# Designing a nanobody against a DUF4258 protein

The target is a bacterial DUF4258 domain-containing protein.

Target sequence: MKFSKHAKDKLNLYGTTEEVLQEALRKPLYICRDYEKFSTVYIVELEGKIFSVVVKDNTIITIYRTDLNRLNSRIKSGRWNCWSCN

Starting nanobody, numbered sequentially like the target: QVQLVESGGGSVQAGGSLRLSCAASGNPKRLGLMGWFRQGPGKEREGVASIFTRFGATYYTDSVKGRFTISQDNAKNTIYLQMNSLKPEDTAMYFCAGRRRLGGGVGSVSAYEYWGRGTQVTVSS

Modelled complex:
Amino acid sequence: MKFSKHAKDKLNLYGTTEEVLQEALRKPLYICRDYEKFSTVYIVELEGKIFSVVVKDNTIITIYRTDLNRLNSRIKSGRWNCWSCN
Amino acid sequence: QVQLVESGGGSVQAGGSLRLSCAASGNPKRLGLMGWFRQGPGKEREGVASIFTRFGATYYTDSVKGRFTISQDNAKNTIYLQMNSLKPEDTAMYFCAGRRRLGGGVGSVSAYEYWGRGTQVTVSS
Repeated sequence: MKFSKHAKDKLNLYGTTEEVLQEALRKPLYICRDYEKFSTVYIVELEGKIFSVVVKDNTIITIYRTDLNRLNSRIKSGRWNCWSCN
Repeated sequence: QVQLVESGGGSVQAGGSLRLSCAASGNPKRLGLMGWFRQGPGKEREGVASIFTRFGATYYTDSVKGRFTISQDNAKNTIYLQMNSLKPEDTAMYFCAGRRRLGGGVGSVSAYEYWGRGTQVTVSS
């Protein structure tokens, strides 16, 4: 999976690497489909923190700390459809 | 098939405390969101507290914030509701519920797929 320039900047901001993030994406906590942006959002844990990883066309386009109010709002509105992963 | 069984209900005086438990069986790891709902006499069922089971984030209805705490023990496939500073208005049948899909609000009754039979909580003046 490729990383955009913006996503690489975000990895540096959060003090992590492509390899660590790619491993986290193998076991996501939740997977969400964004019906406004037509992207997939992986909710993952890295070192005890929860991150949202936005993927479109096999490219990681951004990474951010998961905001619970945003998550709830996106689910409530139906913009995101999410599932838990086992 | 997922099954949810509540326990811990009872009668208590106003200001008292109760702790509810909800044991899940039948492959409960697929329930990404679980919660407690309540239905008072002549009222509609309403959300009380919810927990994202995979990372522990919690949500509460305004009337219970600061008084009720939802928690989980993933090793036992159990969620809890610690109810403190109980008021007569908290009198209701309390239901445990769970869902795999997260579309719709976290406290939306219609979004929950699995339900327990409920446990009665009665708070006297």

All structures and binding outcomes here are computed predictions, and none comes from an assay.

## CDR3 beside the target's C-terminal strand

If we introduce p.Arg100Tyr into the starting binder, should we expect it to improve?

Prediction: Yes, improvement is expected. In CDR3, Arg100 only grazes target Cys82, Trp83 and Ser84, whereas Tyr100 makes a backbone-to-backbone hydrogen bond with Ser84. Binder Arg30 and Gly32 give up their bonds to that serine, while binder Arg54 and Val106 gain bonds to target Leu29 and Asn72, respectively. The benefit may come from this resettling of the loops more than from the ring itself. The mutant becomes the best design so far.

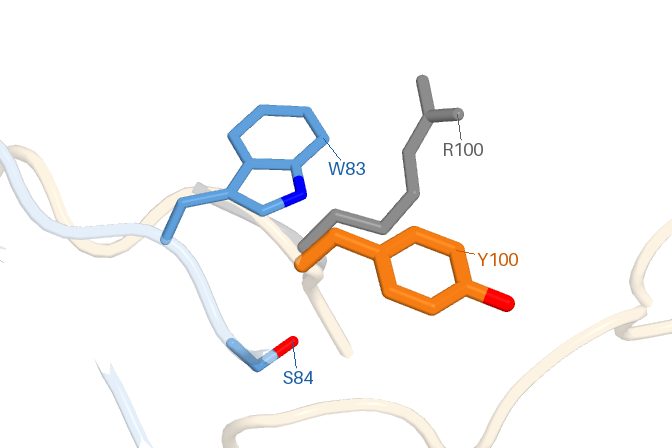
The site of p.Arg100Tyr, with the old side chain in gray, the new one in orange, and target Trp83 and Ser84 in blue. Only one of the repeated predictions is pictured each time, with dashes for its possible hydrogen bonds; some don't hold up in repeat predictions, and the text doesn't count them.

## The loops around target Tyr30

After p.Thr53Ile, how well should this binder bind?

Prediction: Probably far less well than the best design so far. Thr53, in CDR2, hydrogen-bonds to target Tyr30 through its backbone, and with isoleucine no reliable complex emerges. Isoleucine has the same backbone atoms, so its extra bulk or missing hydroxyl may unsettle the loop. We keep threonine.

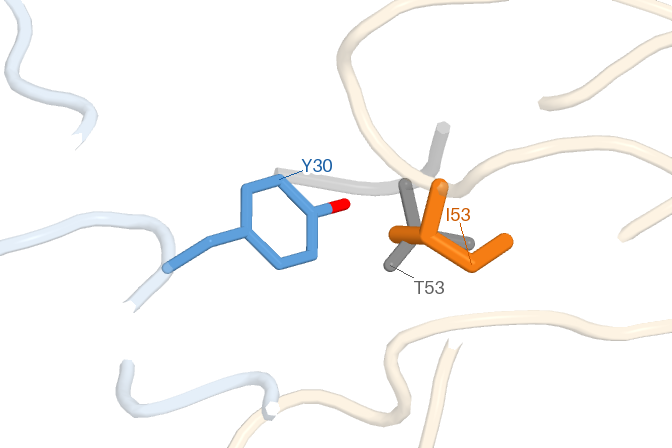
The mutation p.Thr53Ile beside target Tyr30.

Is p.Phe55Leu something I'd regret ordering, binding-wise?

Prediction: Probably, as computed binding gets much worse. The CDR2 ring of Phe55 rests on a hydrophobic patch formed by target Leu29, Tyr30, Ile50 and Leu68. The leucine mutant has no dependable placement on the target. Leucine is also hydrophobic, but it presumably cannot cover the patch as a broad, flat ring does. Phenylalanine stays.

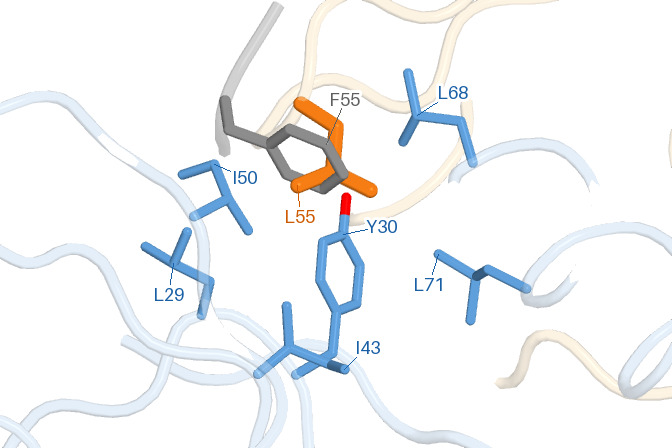
The mutation p.Phe55Leu among target Leu29, Tyr30, Ile43, Ile50, Leu68 and Leu71.

If we introduce p.Gly32Ala, should we expect the binder to improve?

Prediction: No, expect a steep decline. Gly32, in CDR1, offers a backbone hydrogen bond to target Tyr30, and adding just a methyl group leaves the binding mode uncertain. There may be no room for a side chain, or the loop may need backbone angles that glycine adopts most easily. We retain glycine.

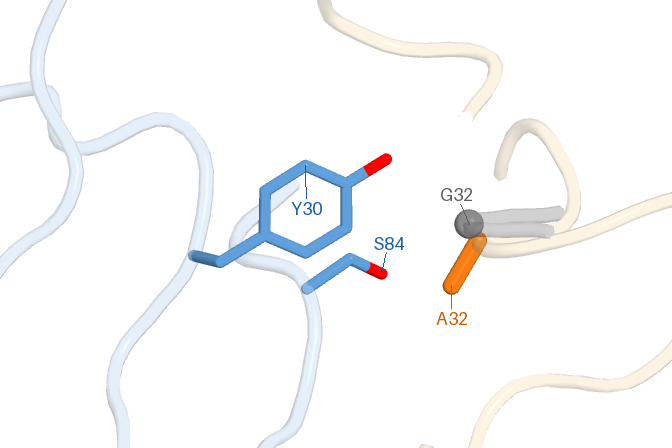
The mutation p.Gly32Ala with target Tyr30 and Ser84.

After p.Leu102Arg, how well should this binder bind?

Prediction: Probably much less well than before. Leu102, in CDR3, nestles against target Tyr30, Ile75 and Cys82, and its backbone pairs with that of Cys82. Arginine yields no convincing complex, plausibly because it brings a long, charged side chain into a largely nonpolar site. Leucine remains.

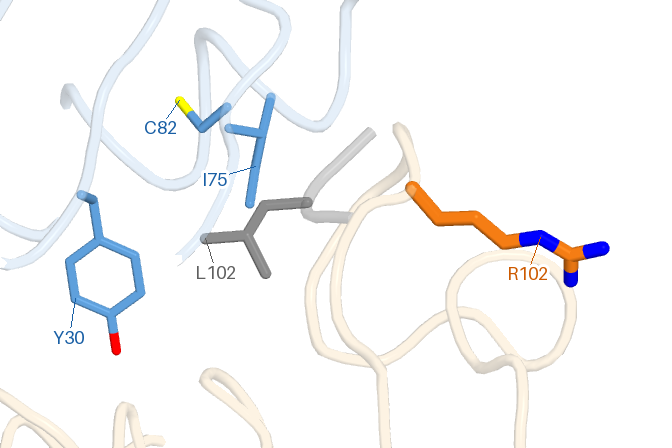
The mutation p.Leu102Arg, laid onto the earlier design's pose, with target Tyr30, Ile75 and Cys82.

Would I regret ordering p.Thr53Trp, as far as binding goes?

Prediction: Probably, since modelled binding falls sharply. Replacing this CDR2 threonine again leaves no trustworthy structure, so we cannot follow its backbone bond to target Tyr30. Isoleucine and tryptophan differ in shape, but both are larger than threonine and lack its hydroxyl, which suggests a need for something small and polar. Threonine stays.

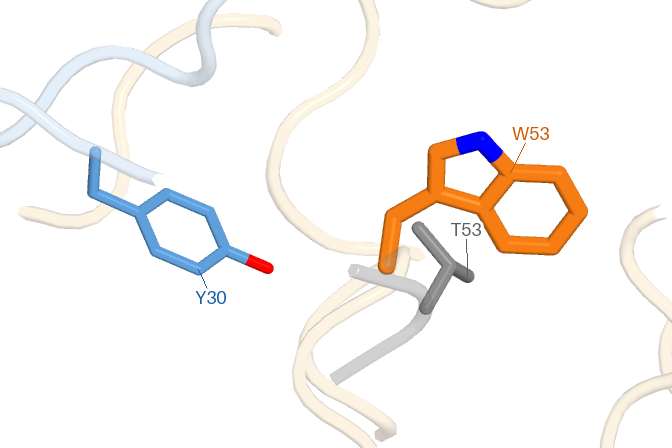
The mutation p.Thr53Trp beside target Tyr30.

If we introduce p.Phe52Ser, should we expect an improvement?

Prediction: No, expect a large decline. Phe52, in CDR2, lies against both Tyr30 on a target strand and Leu71 on the target helix. With serine, the binder finds no clear position. Such a small, polar side chain would probably leave a gap where the ring bridges those surfaces. We keep phenylalanine.

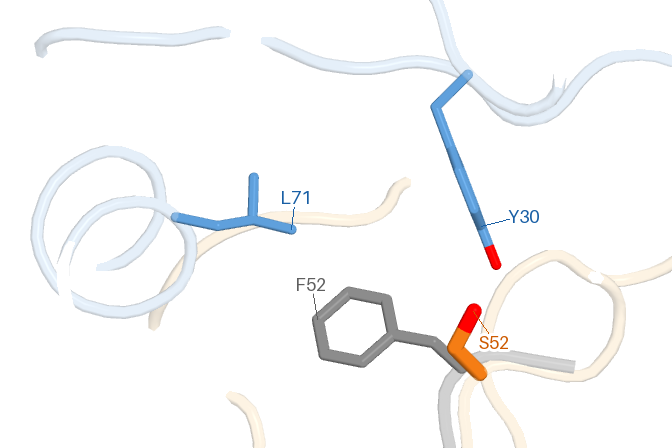
The mutation p.Phe52Ser, laid onto the earlier design's pose, with target Tyr30 and Leu71.

## CDR3 and CDR1 along the target's C-terminal region

After p.Gly103His, how well should this binder bind?

Prediction: Probably far better than before. Gly103, in CDR3, merely brushes target Ile75 and Asn81, while histidine reaches out to lie against Asn81. A polar ring plausibly suits that amide-bearing neighbour and fills unused space. Binder Arg30 and Arg54 also pick up contacts with target Asn86. Binder Tyr100 loses its bond to target Ser84, so that bond appears dispensable. This is now the best design so far.

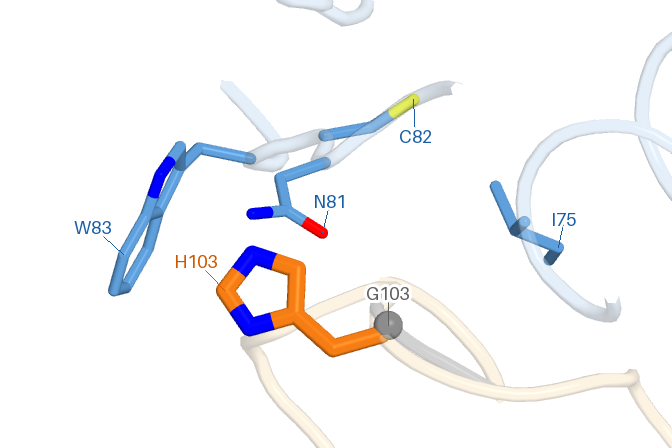
The mutation p.Gly103His with target Ile75, Asn81, Cys82 and Trp83.

Is p.Lys29Arg something I'd regret ordering, binding-wise?

Prediction: Not really, as expected binding is about the same. The binder's Lys29, in CDR1, leans on target Asn86. Arginine keeps that contact and adds hydrogen bonds to target Ser84, and binder Tyr100 regains its own bond there. However, binder Arg30 and Arg54 let go of Asn86, so gains and losses may cancel. We stay with lysine.

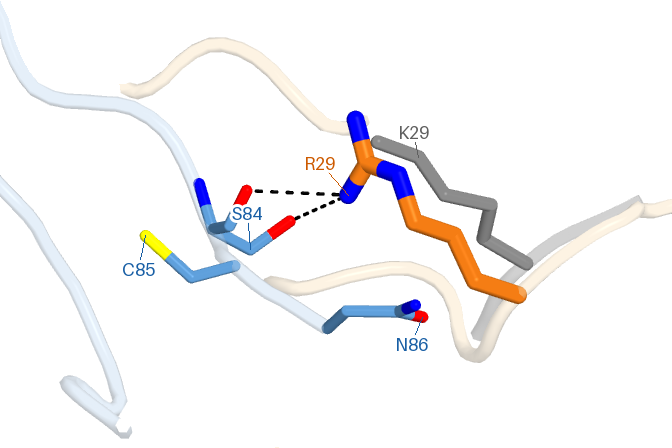
The mutation p.Lys29Arg with target Ser84, Cys85 and Asn86.

If we introduce p.Gly105Asn, should we expect the binder to improve?

Prediction: No, expect a marked decline. Gly105, in CDR3, skims the target helix at Asn72, Ile75 and Lys76. Asparagine makes firmer contact with Lys76, but among other shifts, binder Phe52 leaves target Tyr30 and binder Phe55 trades target Leu29 for Leu71. A side chain here seems to disturb the aromatic packing elsewhere. Glycine is retained.

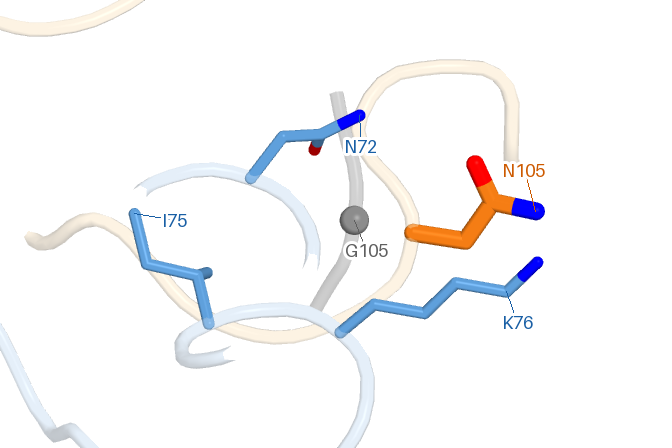
The mutation p.Gly105Asn beside target Asn72, Ile75 and Lys76.

After p.Arg99Ala, how well should this binder bind?

Prediction: Probably less well than before. Neither CDR3 residue has much contact, with arginine just reaching target Ile75 and alanine just reaching target Ser84. Binder Gly32 and Tyr100 gain bonds to Ser84, yet binder His103 parts from target Asn81, and binder Val106 loses its bond to target Asn72. Arginine may therefore help by supporting the loop's shape, and it stays.

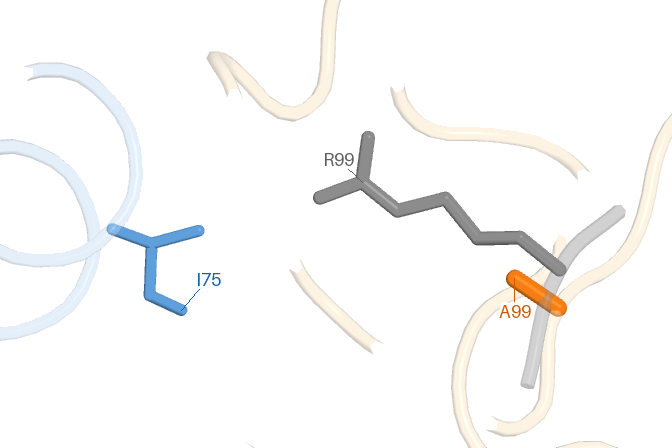
The mutation p.Arg99Ala near target Ile75.

Would I regret ordering p.Arg30Ser, as far as binding goes?

Prediction: Not really, since computed binding is essentially unchanged. Binder Arg30, in CDR1, bonds to target Asn86 through its backbone, and serine does likewise. Only the packing of binder Arg54 against Asn86 is lost. The long, charged side chain at position 30 seems to contribute little, but with nothing gained we keep it.

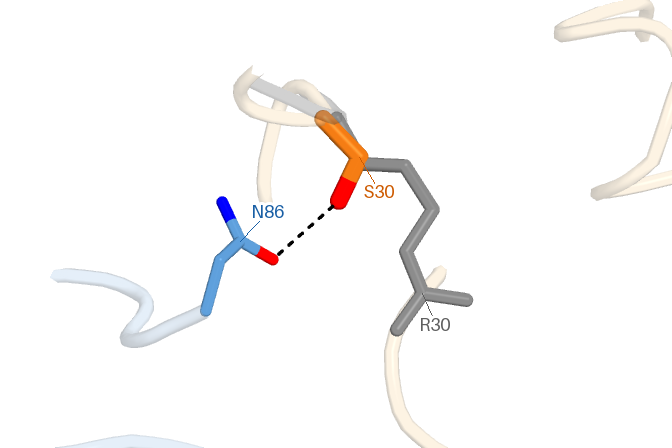
The mutation p.Arg30Ser beside target Asn86.

## CDR2 and CDR3 across the target's helix and strands

If we introduce p.Tyr59Leu, should we expect the binder to improve?

Prediction: Yes, we should expect improvement. Tyr59, in CDR2, rests against Asn72 of the target helix. Leucine keeps that contact and also meets target Leu68, a hydrophobic pairing that may explain the gain. Binder Arg30 and Arg54 release target Asn86, and binder His103 no longer packs against target Asn81, so that contact may not be the whole reason histidine helps. The mutant becomes the best design so far.

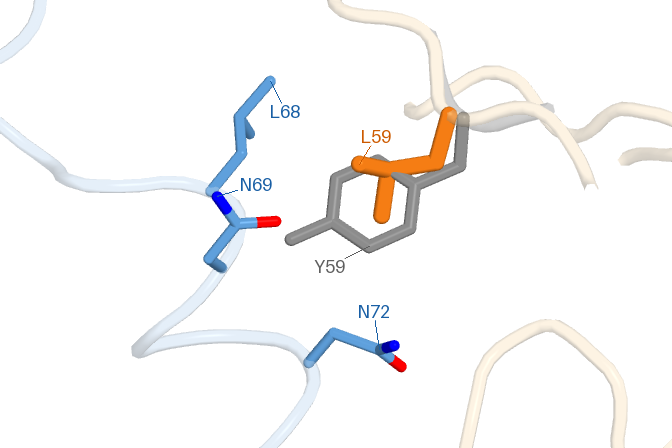
The mutation p.Tyr59Leu with target Leu68, Asn69 and Asn72.

After p.Arg54Tyr, how well should this binder bind?

Prediction: Probably less well than before. Arg54, in CDR2, lies along target Leu29 and Tyr30, bonds to Tyr30 through its backbone, and uses its side chain to bond to the backbones of target Leu29 and Cys85. Tyrosine preserves most of this and adds packing with target Ser84, but loses the Leu29 bond. A lone hydroxyl probably cannot bridge backbone oxygens as arginine's branched, positive tip can. Arginine stays.

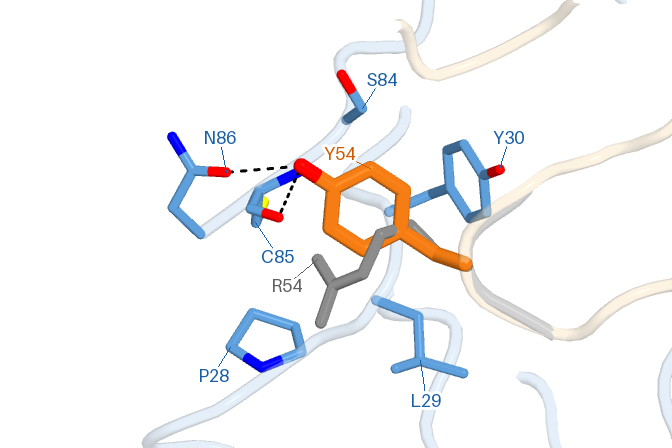
The mutation p.Arg54Tyr with target Pro28, Leu29, Tyr30, Ser84, Cys85 and Asn86.

Is p.Arg54Glu something I'd regret ordering, binding-wise?

Prediction: Probably, because modelled binding gets far worse. No credible complex forms to replace arginine's contacts with target Leu29, Tyr30 and Cys85. Glutamate is negative and cannot donate hydrogen bonds to backbone oxygens through its side chain. The order of arginine, then tyrosine, then glutamate fits a site that rewards donors, so we keep arginine.

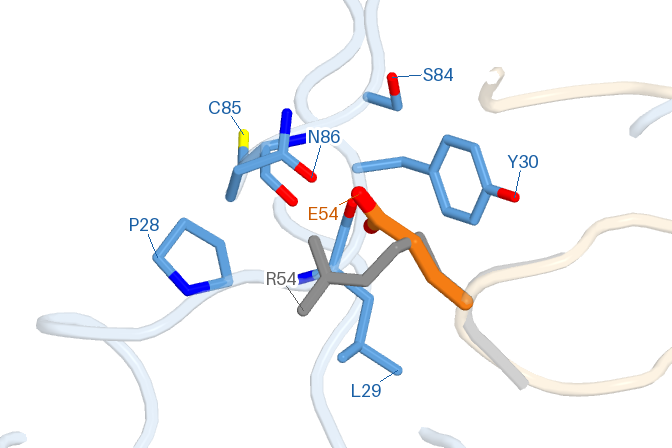
The mutation p.Arg54Glu, laid onto the earlier design's pose, with target Pro28, Leu29, Tyr30, Ser84, Cys85 and Asn86.

If we introduce p.Phe52Tyr, should we expect an improvement?

Prediction: No, expect a decline. In CDR2, Phe52 now sits against target Tyr30, Leu68 and Leu71. Tyrosine keeps these contacts, reaches target Ile75 and hydrogen-bonds to target Asn72. Meanwhile, binder Val106 loses both its bond and its packing with Asn72, suggesting that the hydroxyl displaces it. The ring may be why tyrosine fares better than serine, but phenylalanine remains our choice.

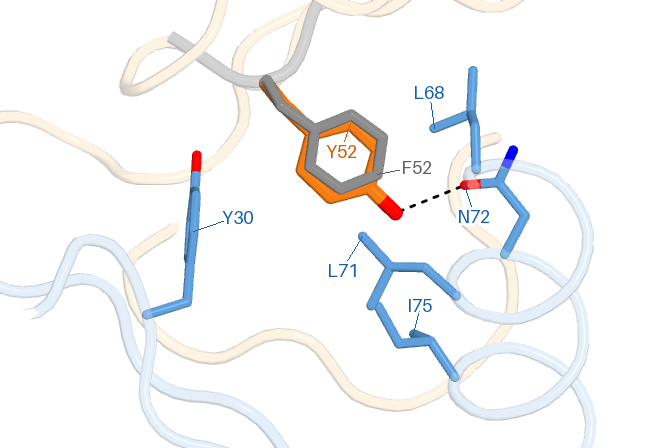
The mutation p.Phe52Tyr among target Tyr30, Leu68, Leu71, Asn72 and Ile75.

After p.Gly105Leu, how well should this binder bind?

Prediction: Probably far less well than before. Glycine lets CDR3 pass lightly over target Asn72, Ile75 and Lys76, whereas leucine gives no reliable bound structure. Since polar asparagine also fares badly, the likely problem is bulk or lost backbone freedom. Glycine stays.

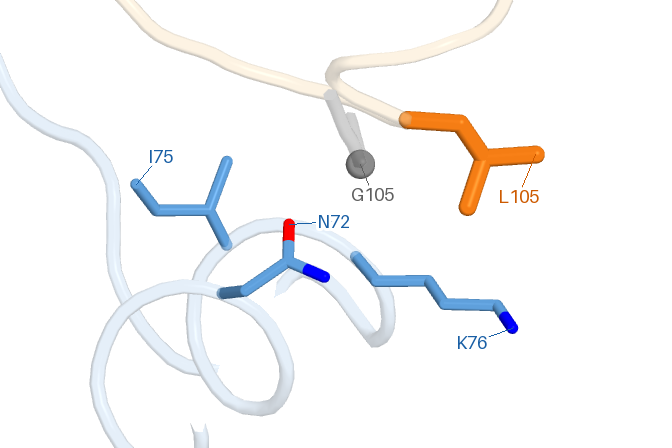
The mutation p.Gly105Leu beside target Asn72, Ile75 and Lys76.

## The resulting complex

The best design overall carries p.Tyr59Leu/p.Arg100Tyr/p.Gly103His. It is predicted to bind far better than the starting nanobody, and its interface is modelled with confidence.

Final sequence: QVQLVESGGGSVQAGGSLRLSCAASGNPKRLGLMGWFRQGPGKEREGVASIFTRFGATLYTDSVKGRFTISQDNAKNTIYLQMNSLKPEDTAMYFCAGRYRLHGGVGSVSAYEYWGRGTQVTVSS

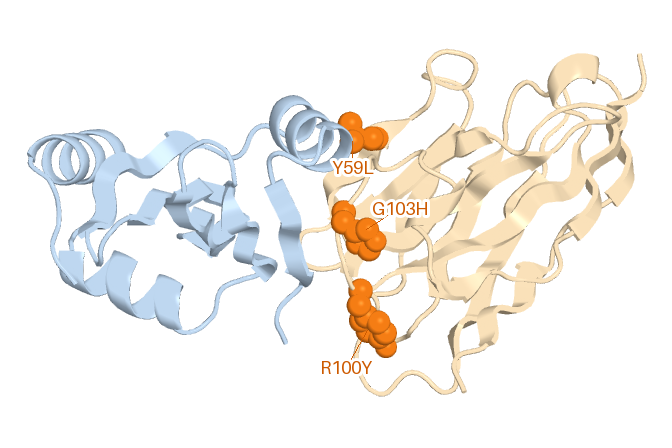
The whole final complex, with the target in pale blue, the binder in pale orange, and side chains that differ from the start as orange spheres.

## What this target wants from a binder

The predictions favor hydrophobic cover for target Tyr30 and the adjoining face of the helix. On the binder, that means phenylalanine at 52 and 55, leucine at 102, and leucine at 59 to reach target Leu68. They also favor arginine at 54 as a donor to the backbones of target Leu29 and Cys85.

Backbone hydrogen bonds complete the modelled interface: binder Gly32, Thr53 and Arg54 bond to target Tyr30, and binder Leu102, Gly104 and Val106 to target Cys82, Ile75 and Asn72, respectively. In CDR3, arginine at 99, tyrosine at 100 and histidine at 103 are favored too, although final contacts do not explain why. Binder positions 29 and 30 tolerate the substitutions tried.

The predictions argue against side chains at binder positions 32 and 105, larger hydrophobic residues at 53, loss of the ring at 52 or 55, a hydroxyl at 52, negative charge at 54 and positive charge at 102. They favor a new contact mainly when the packing around target Tyr30 and the helix survives it.